# Swapping side chains on a minibinder for adenosylhomocysteine nucleosidase

A phenylalanine stands out from a helix of the target, adenosylhomocysteine nucleosidase from Eubacteriales. With a nearby isoleucine and leucine it makes a greasy patch, bordered by charged side chains, and a 94-residue minibinder was modelled across that surface. Both the structures and the effects on binding described here are computed estimates that would need confirming by experiment.

Target sequence: MKKVGIIGAMPIEVDIIKNELENCFVETHAGLDYYIGKIKDIEVILLVCGIGKVNAAVYTQILIDQYSVDAIINTGIAGGLSDDIKHLSVVISNQLTYYDVRRIQMINCFPNQEFFIADANLIDLAIKISKSYDLDYHIGTIISGEDFITDTRRKKELHQIYKALCVEMEGAAIAHTAFVNNIPFLVIRSISDLANEATVKDYKKFEEIAAHKSANLAKEMIYHL

Starting binder: SEEMRELRELARAILRAVEAGDIAGIDKYVDEAAEFIKKHFPDLNPGISHDVELFREALEESDPAEKIKVAEIFRTYVADVLAMKEKREEEERQ

Predicted complex (target, then binder):
């Protein structure tokens, strides 16, 4: 592994990693700054793509085209959907999908994937690191869509339909883009809220703390690539 | 290490305060643990000093029921700090 793309949707999701880049310089593509530098022996291309599926897909495709990254890691925060998920739990994706795109569309329209499958080697590394730090980590499905989920009824419905551990707004789009370009990817998220009536308060209090935890796991992965 | 032992004792004090519903104890021991981390582990991980300050701010803005929740989440954070320090010490021995 020589070159990795690091994607967050908000600055707090990547700034810990950005601030550790050696020999960092900036290149701008389609109005967005890409931060290029090194951590240990790995070249890192880092960006803050903006919130939502469209931003994530656009700037992930540019990342791939301009830099030919060997792998993509998405770091950030998410709302917990499973009863096993707590604040600051780590969720390591094994697969991703959208909850706001019709299933028949996912199956019958290009790229004909109901789920996007994360890279087994990246999963294994994330597990090894999570174990070494005794983190509360879980491996499973992450779902993405454009809504901020703040009510228990919707939370339960999404968990029942998808068996998803957590929900956020970019992961599946990044996975989708990486899939069609044959780029290994992993989405890792830390839990800022439990996708219920307390979510707005939880998000305000814990978003940055959770973002740092996810970013630190991604950083430790880079040291071992 | 002595610092890790002291931090574990503060974490246990927080747990006892949470179990007893002792809000003043929660405020006291979370504050003490936050200051201890800033003093003894400020460079253990990027953002650690800022994170513990965010916990102190979250406690200050919280009613008693929310303070219990914040304290429980903070204990998870302290456990992460302790595990990270232990990992660093293990790597130095190797």
């Amino acid at each position: 592994m020589k070159k990795v793309g690091i994607i967050g949707a908000m600055p707090i999701e990547v700034d810990i990693i950005k601030n550790e880049l050696e020999n960092c310089f900036v290149e701008t593509h389609a109005g967005l700054d890409y931060y290029i530098g090194k951590i240990k022996d790995i070249e890192v291309i880092l960006l803050v793509c903006g919130i939502g599926k469209v931003n994530a897909a656009v700037y992930t495709q540019i990342l791939i085209d301009q830099y030919s990254v060997d792998a993509i890691i998405n770091t950030g925060i998410a709302g917990g959907l499973s009863d096993d998920i707590k604040h600051l739990s780590v969720v390591i994706s094994n697969q991703l999908t959208y909850y706001d795109v019709r299933r028949i569309q996912m199956i019958n329209c290009f790229p004909n994937q109901e789920f996007f499958i994360a890279d087994a080697n990246l999963i294994d590394l994330a597990i090894k690191i999570s174990k070494s730090y005794d983190l509360d980590y879980h491996i499973g499905t992450i779902i993405s869509g454009e809504d901020f989920i703040t009510d228990t009824r919707r939370k339960k419905e999404l968990h029942q339909i998808y068996k998803a551990l957590c929900v956020e707004m970019e992961g599946a789009a990044i996975a989708h883009t990486a899939f069609v370009n044959n780029i290994p990817f992993l989405v890792i998220r830390s839990i800022s809220d439990l996708a219920n009536e307390a979510t707005v308060k939880d998000y305000k209090k814990f978003e940055e703390i959770a973002a740092h935890k996810s970013a630190n796991l991604a950083k430790e992965m880079i040291y071992h690539l | 290490s002595e610092e890790m032992r002291e931090l574990r004792e503060l974490a246990r004090a927080i747990l006892r305060a949470v179990e007893a519903g002792d809000i003043a104890g929660i405020d006291k021991y979370v504050d003490e643990a936050a200051e201890f981390i800033k003093k003894h582990f400020p460079d253990l991980n990027p953002g650690i000093s800022h994170d513990v300050e965010l916990f102190r701010e979250a406690l200050e803005e919280s009613d008693p029921a929310e303070k219990i929740k914040v304290a429980e989440i903070f204990r998870t954070y302290v456990a992460d700090v302790l595990a990270m320090k232990e990992k660093r010490e293990e790597e130095e021995r190797q």

The binder met the target through its third and fourth helices and the adjoining loops, with helix 3 lying against the target's Phe206 and Ile209. Each mutant was made from the best design so far, the baseline, and compared with it.

## D51Y

In helix 3 of the binder, Asp51 packed against the target's Ile209 and His212 and hydrogen-bonded to the histidine. Following the swap to tyrosine, predicted binding was sharply reduced, and the baseline stayed as it was.

The mutant could not be placed on the target with confidence. A large ring probably fitted badly in a space that had held a short carboxylate, and its hydroxyl would lie too far out to recreate the hydrogen bond.

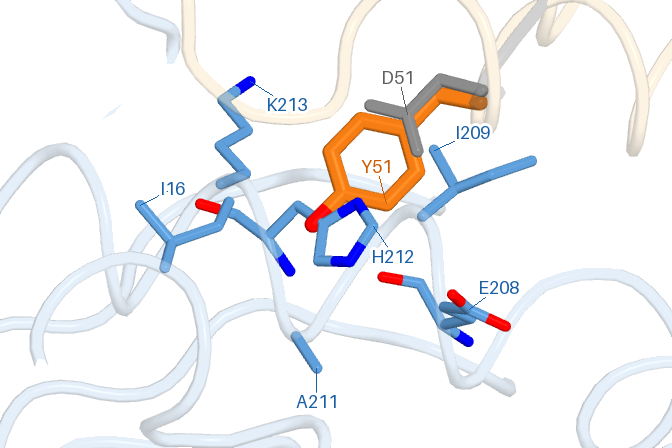
D51Y laid onto the baseline pose near the target's Ile209 and His212, with the old side chain gray, the new one orange and target residues blue. Dashes in these pictures mark polar contacts in a single prediction; only those that persist from model to model count as bonds in the text.

## E61Q

The binder's Glu61, farther along helix 3, had no lasting contact with the target. Introduced into this binder, glutamine was an essentially neutral change for predicted binding and was not kept.

Gln61 found no partner either, so the charge it removed had apparently contributed little.

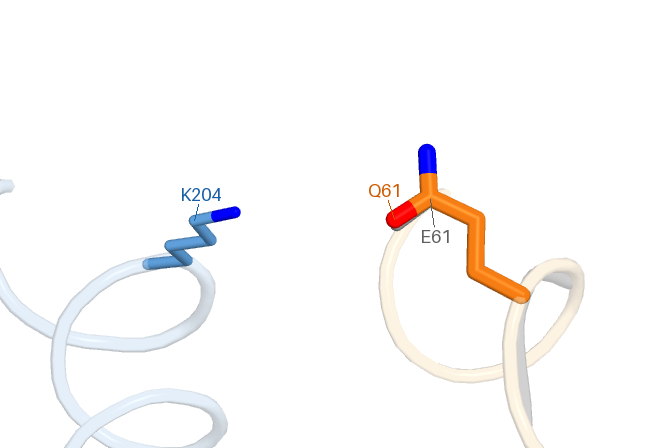
E61Q beside the target's Lys204.

## I73Y

Ile73, in the binder's helix 4, nestled against the target's His87, Leu88 and Phe206. Relative to the baseline, tyrosine made the design a much poorer predicted binder, and isoleucine stayed.

No reliable pose emerged. Isoleucine is compact and wholly nonpolar, and a longer, rigid ring with a polar tip may have been more than this niche could hold.

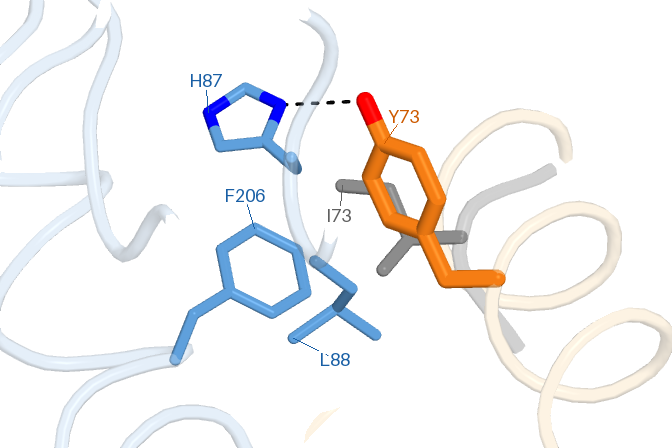
I73Y among the target's His87, Leu88 and Phe206.

## F55S, V70A, I73A and D80E

The binder's Phe55 rested on the target's Phe206 and Ile209, its Val70 grazed Phe206, and its Ile73 filled the niche just described. Its Asp80 formed a salt bridge with the target's Lys213. For these swaps together, the computed verdict was strongly unfavorable, and none was kept.

The binder's position became uncertain. Shrinking the side chains around the target's Phe206 plausibly hollowed out the hydrophobic center, while glutamate kept the charge at position 80 but changed its reach. The blame could not be assigned to any single swap.

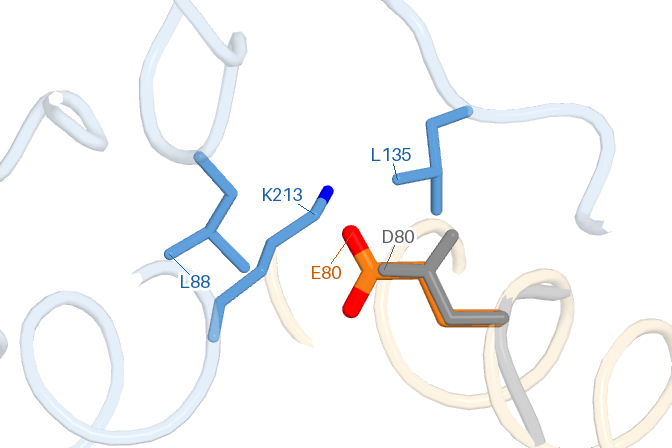
D80E laid onto the baseline pose near the target's Leu88, Leu135 and Lys213.

## D51L

This mutant put leucine in place of the binder's Asp51, the hydrogen-bond partner of the target's His212. In the model, it appeared to leave the binder far worse at binding, so it was dropped.

Again there was no trustworthy pose. Leucine branches like aspartate and might seem a good neighbor for the target's Ile209, but it cannot hydrogen-bond. Taken with the tyrosine result, this suggested that the position needed a small polar group, and that extra hydrophobic surface was no substitute.

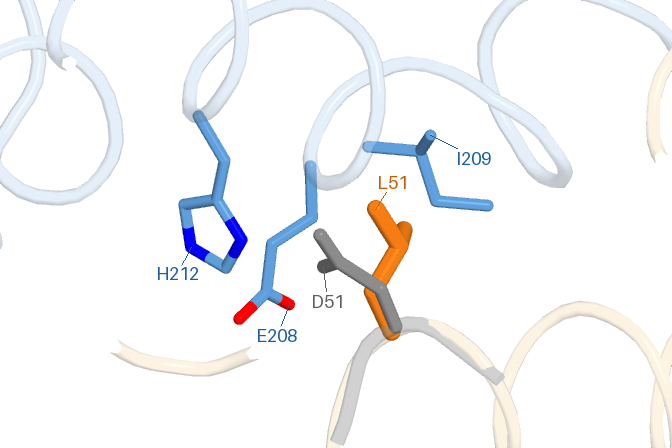
D51L laid onto the baseline pose near the target's Glu208, Ile209 and His212.

## D80A

Here the binder's Asp80, paired in helix 4 with the target's Lys213, was changed on its own. Following the swap to alanine, modelled binding fell steeply, and aspartate was retained.

The model no longer settled on a convincing complex. Alanine suits a helix and is too small to clash, so the lost salt bridge was the likeliest cause.

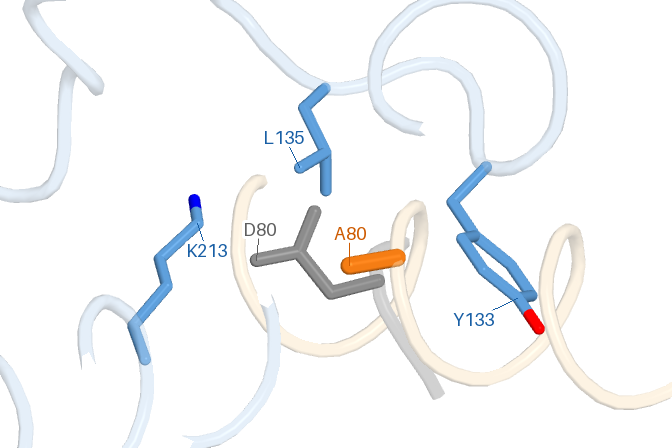
D80A near the target's Tyr133, Leu135 and Lys213.

## E86R

The binder's Glu86, late in helix 4, made no consistent contact with the target. Arginine there was an improvement for predicted binding, and this mutant became the baseline.

Arg86 just brushed the target's Asp134, and elsewhere the binder's Thr76 came to pack on the target's Leu88. Replacing a negative charge with a positive one near an aspartate probably helped, although the direct contact was slight.

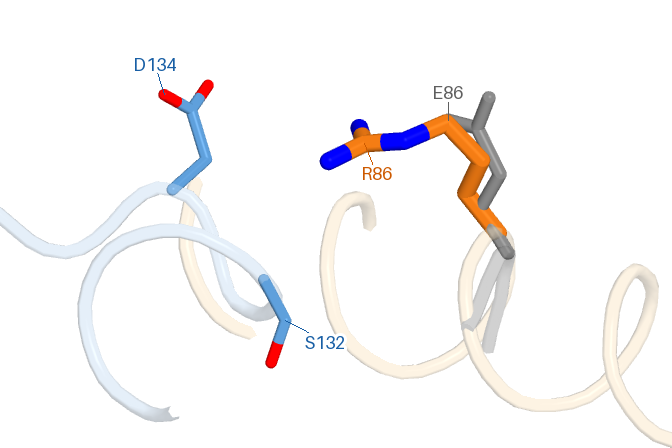
E86R near the target's Ser132 and Asp134.

## E3K

Glu3 lay in the binder's helix 1, away from the target. Relative to the new baseline, lysine gave a roughly equivalent predicted binder and was not carried forward.

Lys3 also touched nothing on the target. This charge reversal was presumably too distant to matter.

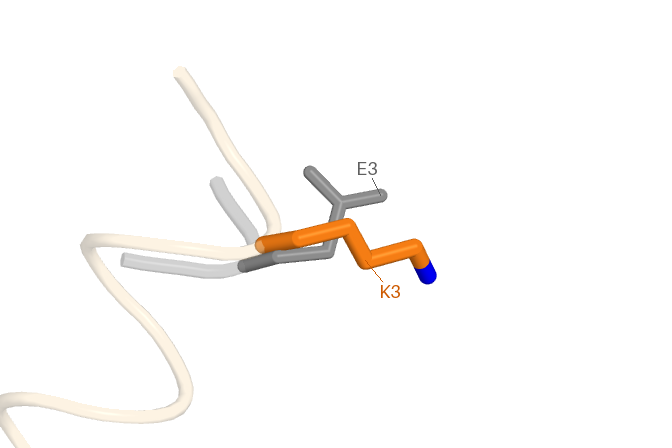
E3K, with no target residue close enough to be drawn.

## N45W, H50F, D80K and M84E

The binder's loop residue Asn45 lightly touched the target's Asn216 and Lys219, and its His50 hydrogen-bonded to Glu208. In helix 4, the binder's Asp80 paired with the target's Lys213 and its Met84 packed on Tyr133. The computed verdict on this combination was heavily unfavorable, and the baseline stood.

No dependable pose was found. Lysine at position 80 would face another positive charge, phenylalanine at 50 could not keep the hydrogen bond, and glutamate at 84 would put a charge against an aromatic ring. Any of these, or the bulky tryptophan, could have contributed.

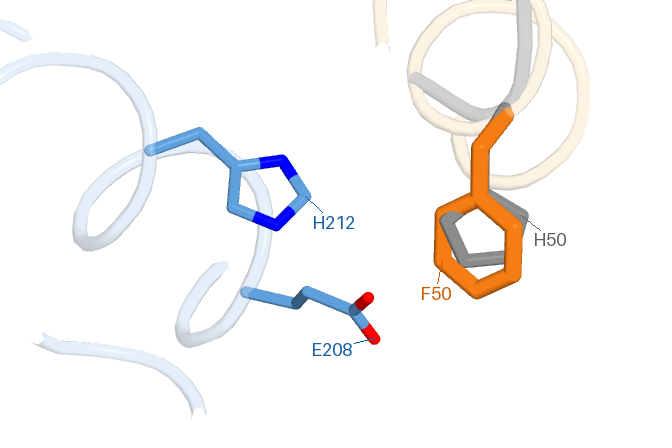
H50F laid onto the baseline pose near the target's Glu208 and His212.

## A83M

Ala83, in the binder's helix 4, sat just within reach of the target's Tyr133 and Asp134. In the model, methionine appeared to leave the binder much worse at binding, and it was discarded.

Met83 packed on the target's Asp134, but the binder's Thr76 lost the target's Leu88. Far away, the binder's Glu66 moved from the target's Asp202 to a salt bridge with Lys201. The longer side chain may have wedged the helix out of position, at a cost the new contacts did not repay.

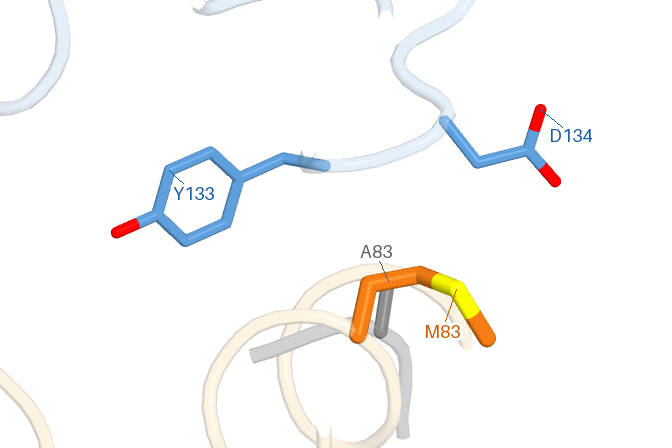
A83M beside the target's Tyr133 and Asp134.

## H50R

The binder's His50, in helix 3, hydrogen-bonded to the target's Glu208. Following the swap to arginine, predicted binding was enhanced, and Arg50 joined Arg86 in the baseline.

Arg50 both packed against that glutamate and formed a salt bridge with it. The binder's Pro46 gained a backbone hydrogen bond to the target's Asn216, though Thr76 lost its packing on the target's Leu88. Histidine is mostly uncharged at neutral pH, so a full positive charge on a long side chain probably suited the carboxylate better.

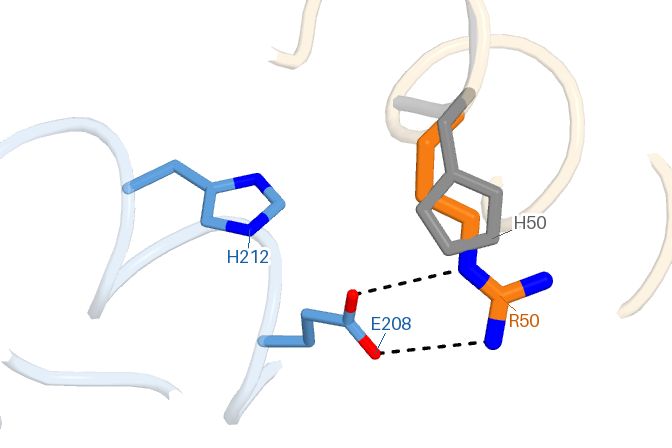
H50R near the target's Glu208 and His212.

## N45H

In this baseline the binder's Asn45 packed on the target's Asn216. Introduced alone, histidine was about neutral for predicted binding and was not adopted.

His45 kept the packing and added a hydrogen bond to that asparagine, while the backbone hydrogen bond from the binder's Pro46 disappeared. One bond seemed to have been traded for another.

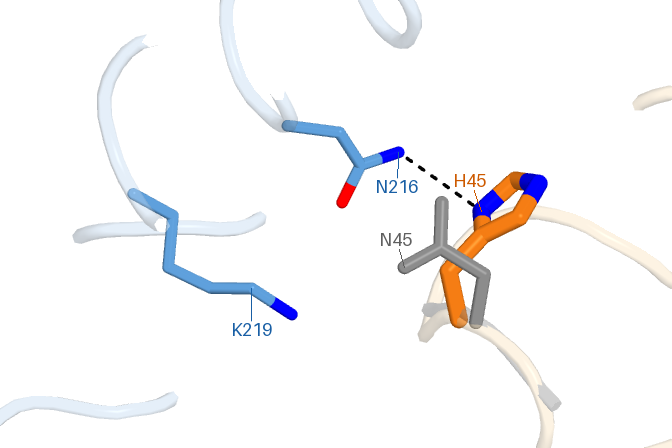
N45H near the target's Asn216 and Lys219.

## F55P

The binder's Phe55 covered the target's Phe206 and Ile209 from helix 3. Relative to the baseline, proline made a far poorer predicted binder, so phenylalanine stayed.

Pro55 had no stable contact with the target. The binder's Asn45 and Pro46 both let go of the target's Asn216, and its Glu66 shifted toward the target's Lys201. Proline removes the aromatic ring and also tends to kink a helix, and both effects may have counted.

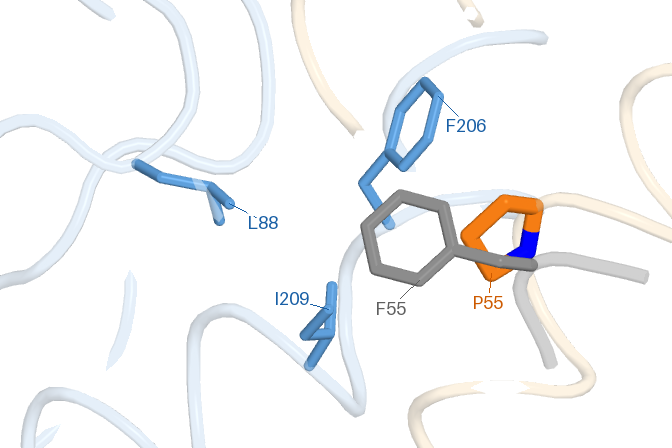
F55P near the target's Leu88, Phe206 and Ile209.

## A79K

Ala79, in the binder's helix 4, did not engage the target. The computed verdict on lysine was neutral, and the baseline was unchanged.

Lys79 made no persistent contact either. Although next in sequence to the binder's Asp80, it presumably pointed toward solvent.

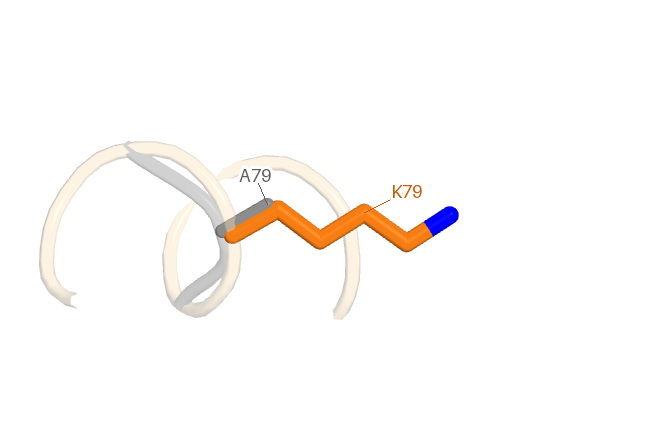
A79K, with no target residue near enough to be drawn.

## N45H, P46S, K85Q and K87V

In the binder's loop, Asn45 packed on the target's Asn216, while Pro46 packed on Ile16 and made a backbone hydrogen bond to Asn216. In its helix 4, Lys85 had no regular partner and Lys87 lay against the target's Ser132 and Tyr133. In the model, these swaps together appeared to leave the binder better at binding, and all were kept.

His45 now packed on the target's Ile16 and Asn216, and Ser46 hydrogen-bonded to the target's Asn19. Gln85 stayed free, and Val87 rested on the target's Tyr133. Elsewhere, the binder's Arg86 hydrogen-bonded to the backbone of the target's Ser132, its Ala83 packed on Tyr133, and its Thr76 regained Leu88 as its Tyr77 lost it.

Both ends of the interface may have become better seated. N45H alone had been neutral, so the gain seemed to need at least one of the other swaps, but none of those was tested separately.

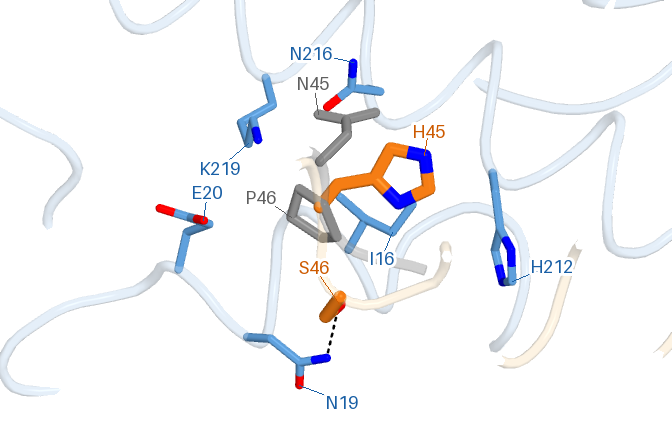
N45H and P46S near the target's Ile16, Asn19 and Asn216.

## The resulting design

The best design carried N45H, P46S, H50R, K85Q, E86R and K87V. It was predicted to bind far better than the starting binder, with a confidently modelled interface in which its Arg86 formed a salt bridge with the target's Asp134.

Final binder: SEEMRELRELARAILRAVEAGDIAGIDKYVDEAAEFIKKHFPDLHSGISRDVELFREALEESDPAEKIKVAEIFRTYVADVLAMQRVREEEERQ

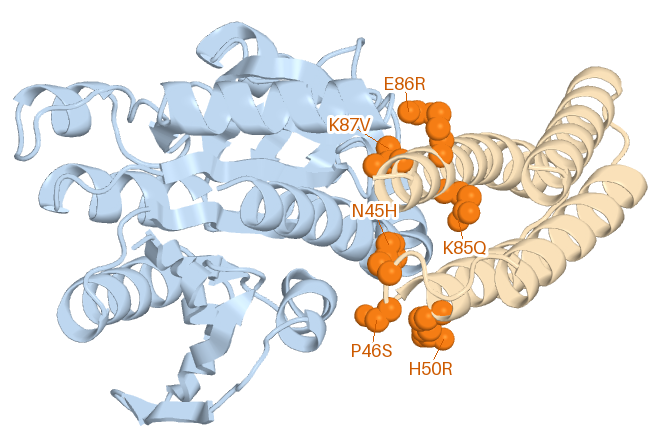
The whole final complex, with the target pale blue, the binder pale orange and the side chains that differ from the start as orange spheres.

## What this target wants from a binder

The predictions favored a closely fitted hydrophobic center, with the binder's Phe55 and Ile73 over the target's Leu88, Phe206 and Ile209. Beside it they favored aspartate at binder position 51 for the target's His212, and at 80 for its Lys213. The binder's Glu66 and Lys69 also paired with the target's Lys205 and Asp202, but were never varied.

Predicted gains came at the rim, where arginines at binder positions 50 and 86 answered the target's Glu208 and Asp134. His45, Ser46 and Val87 in the binder were supported only as part of a combination. Swaps at binder positions 3, 61 and 79, which made no contact, changed little.

The predictions argued against tyrosine or leucine at binder position 51, tyrosine at 73, proline at 55 and loss of the acid at 80. They also favored keeping position 83 small, where the binder's helix passed close to the target's Tyr133 and Asp134.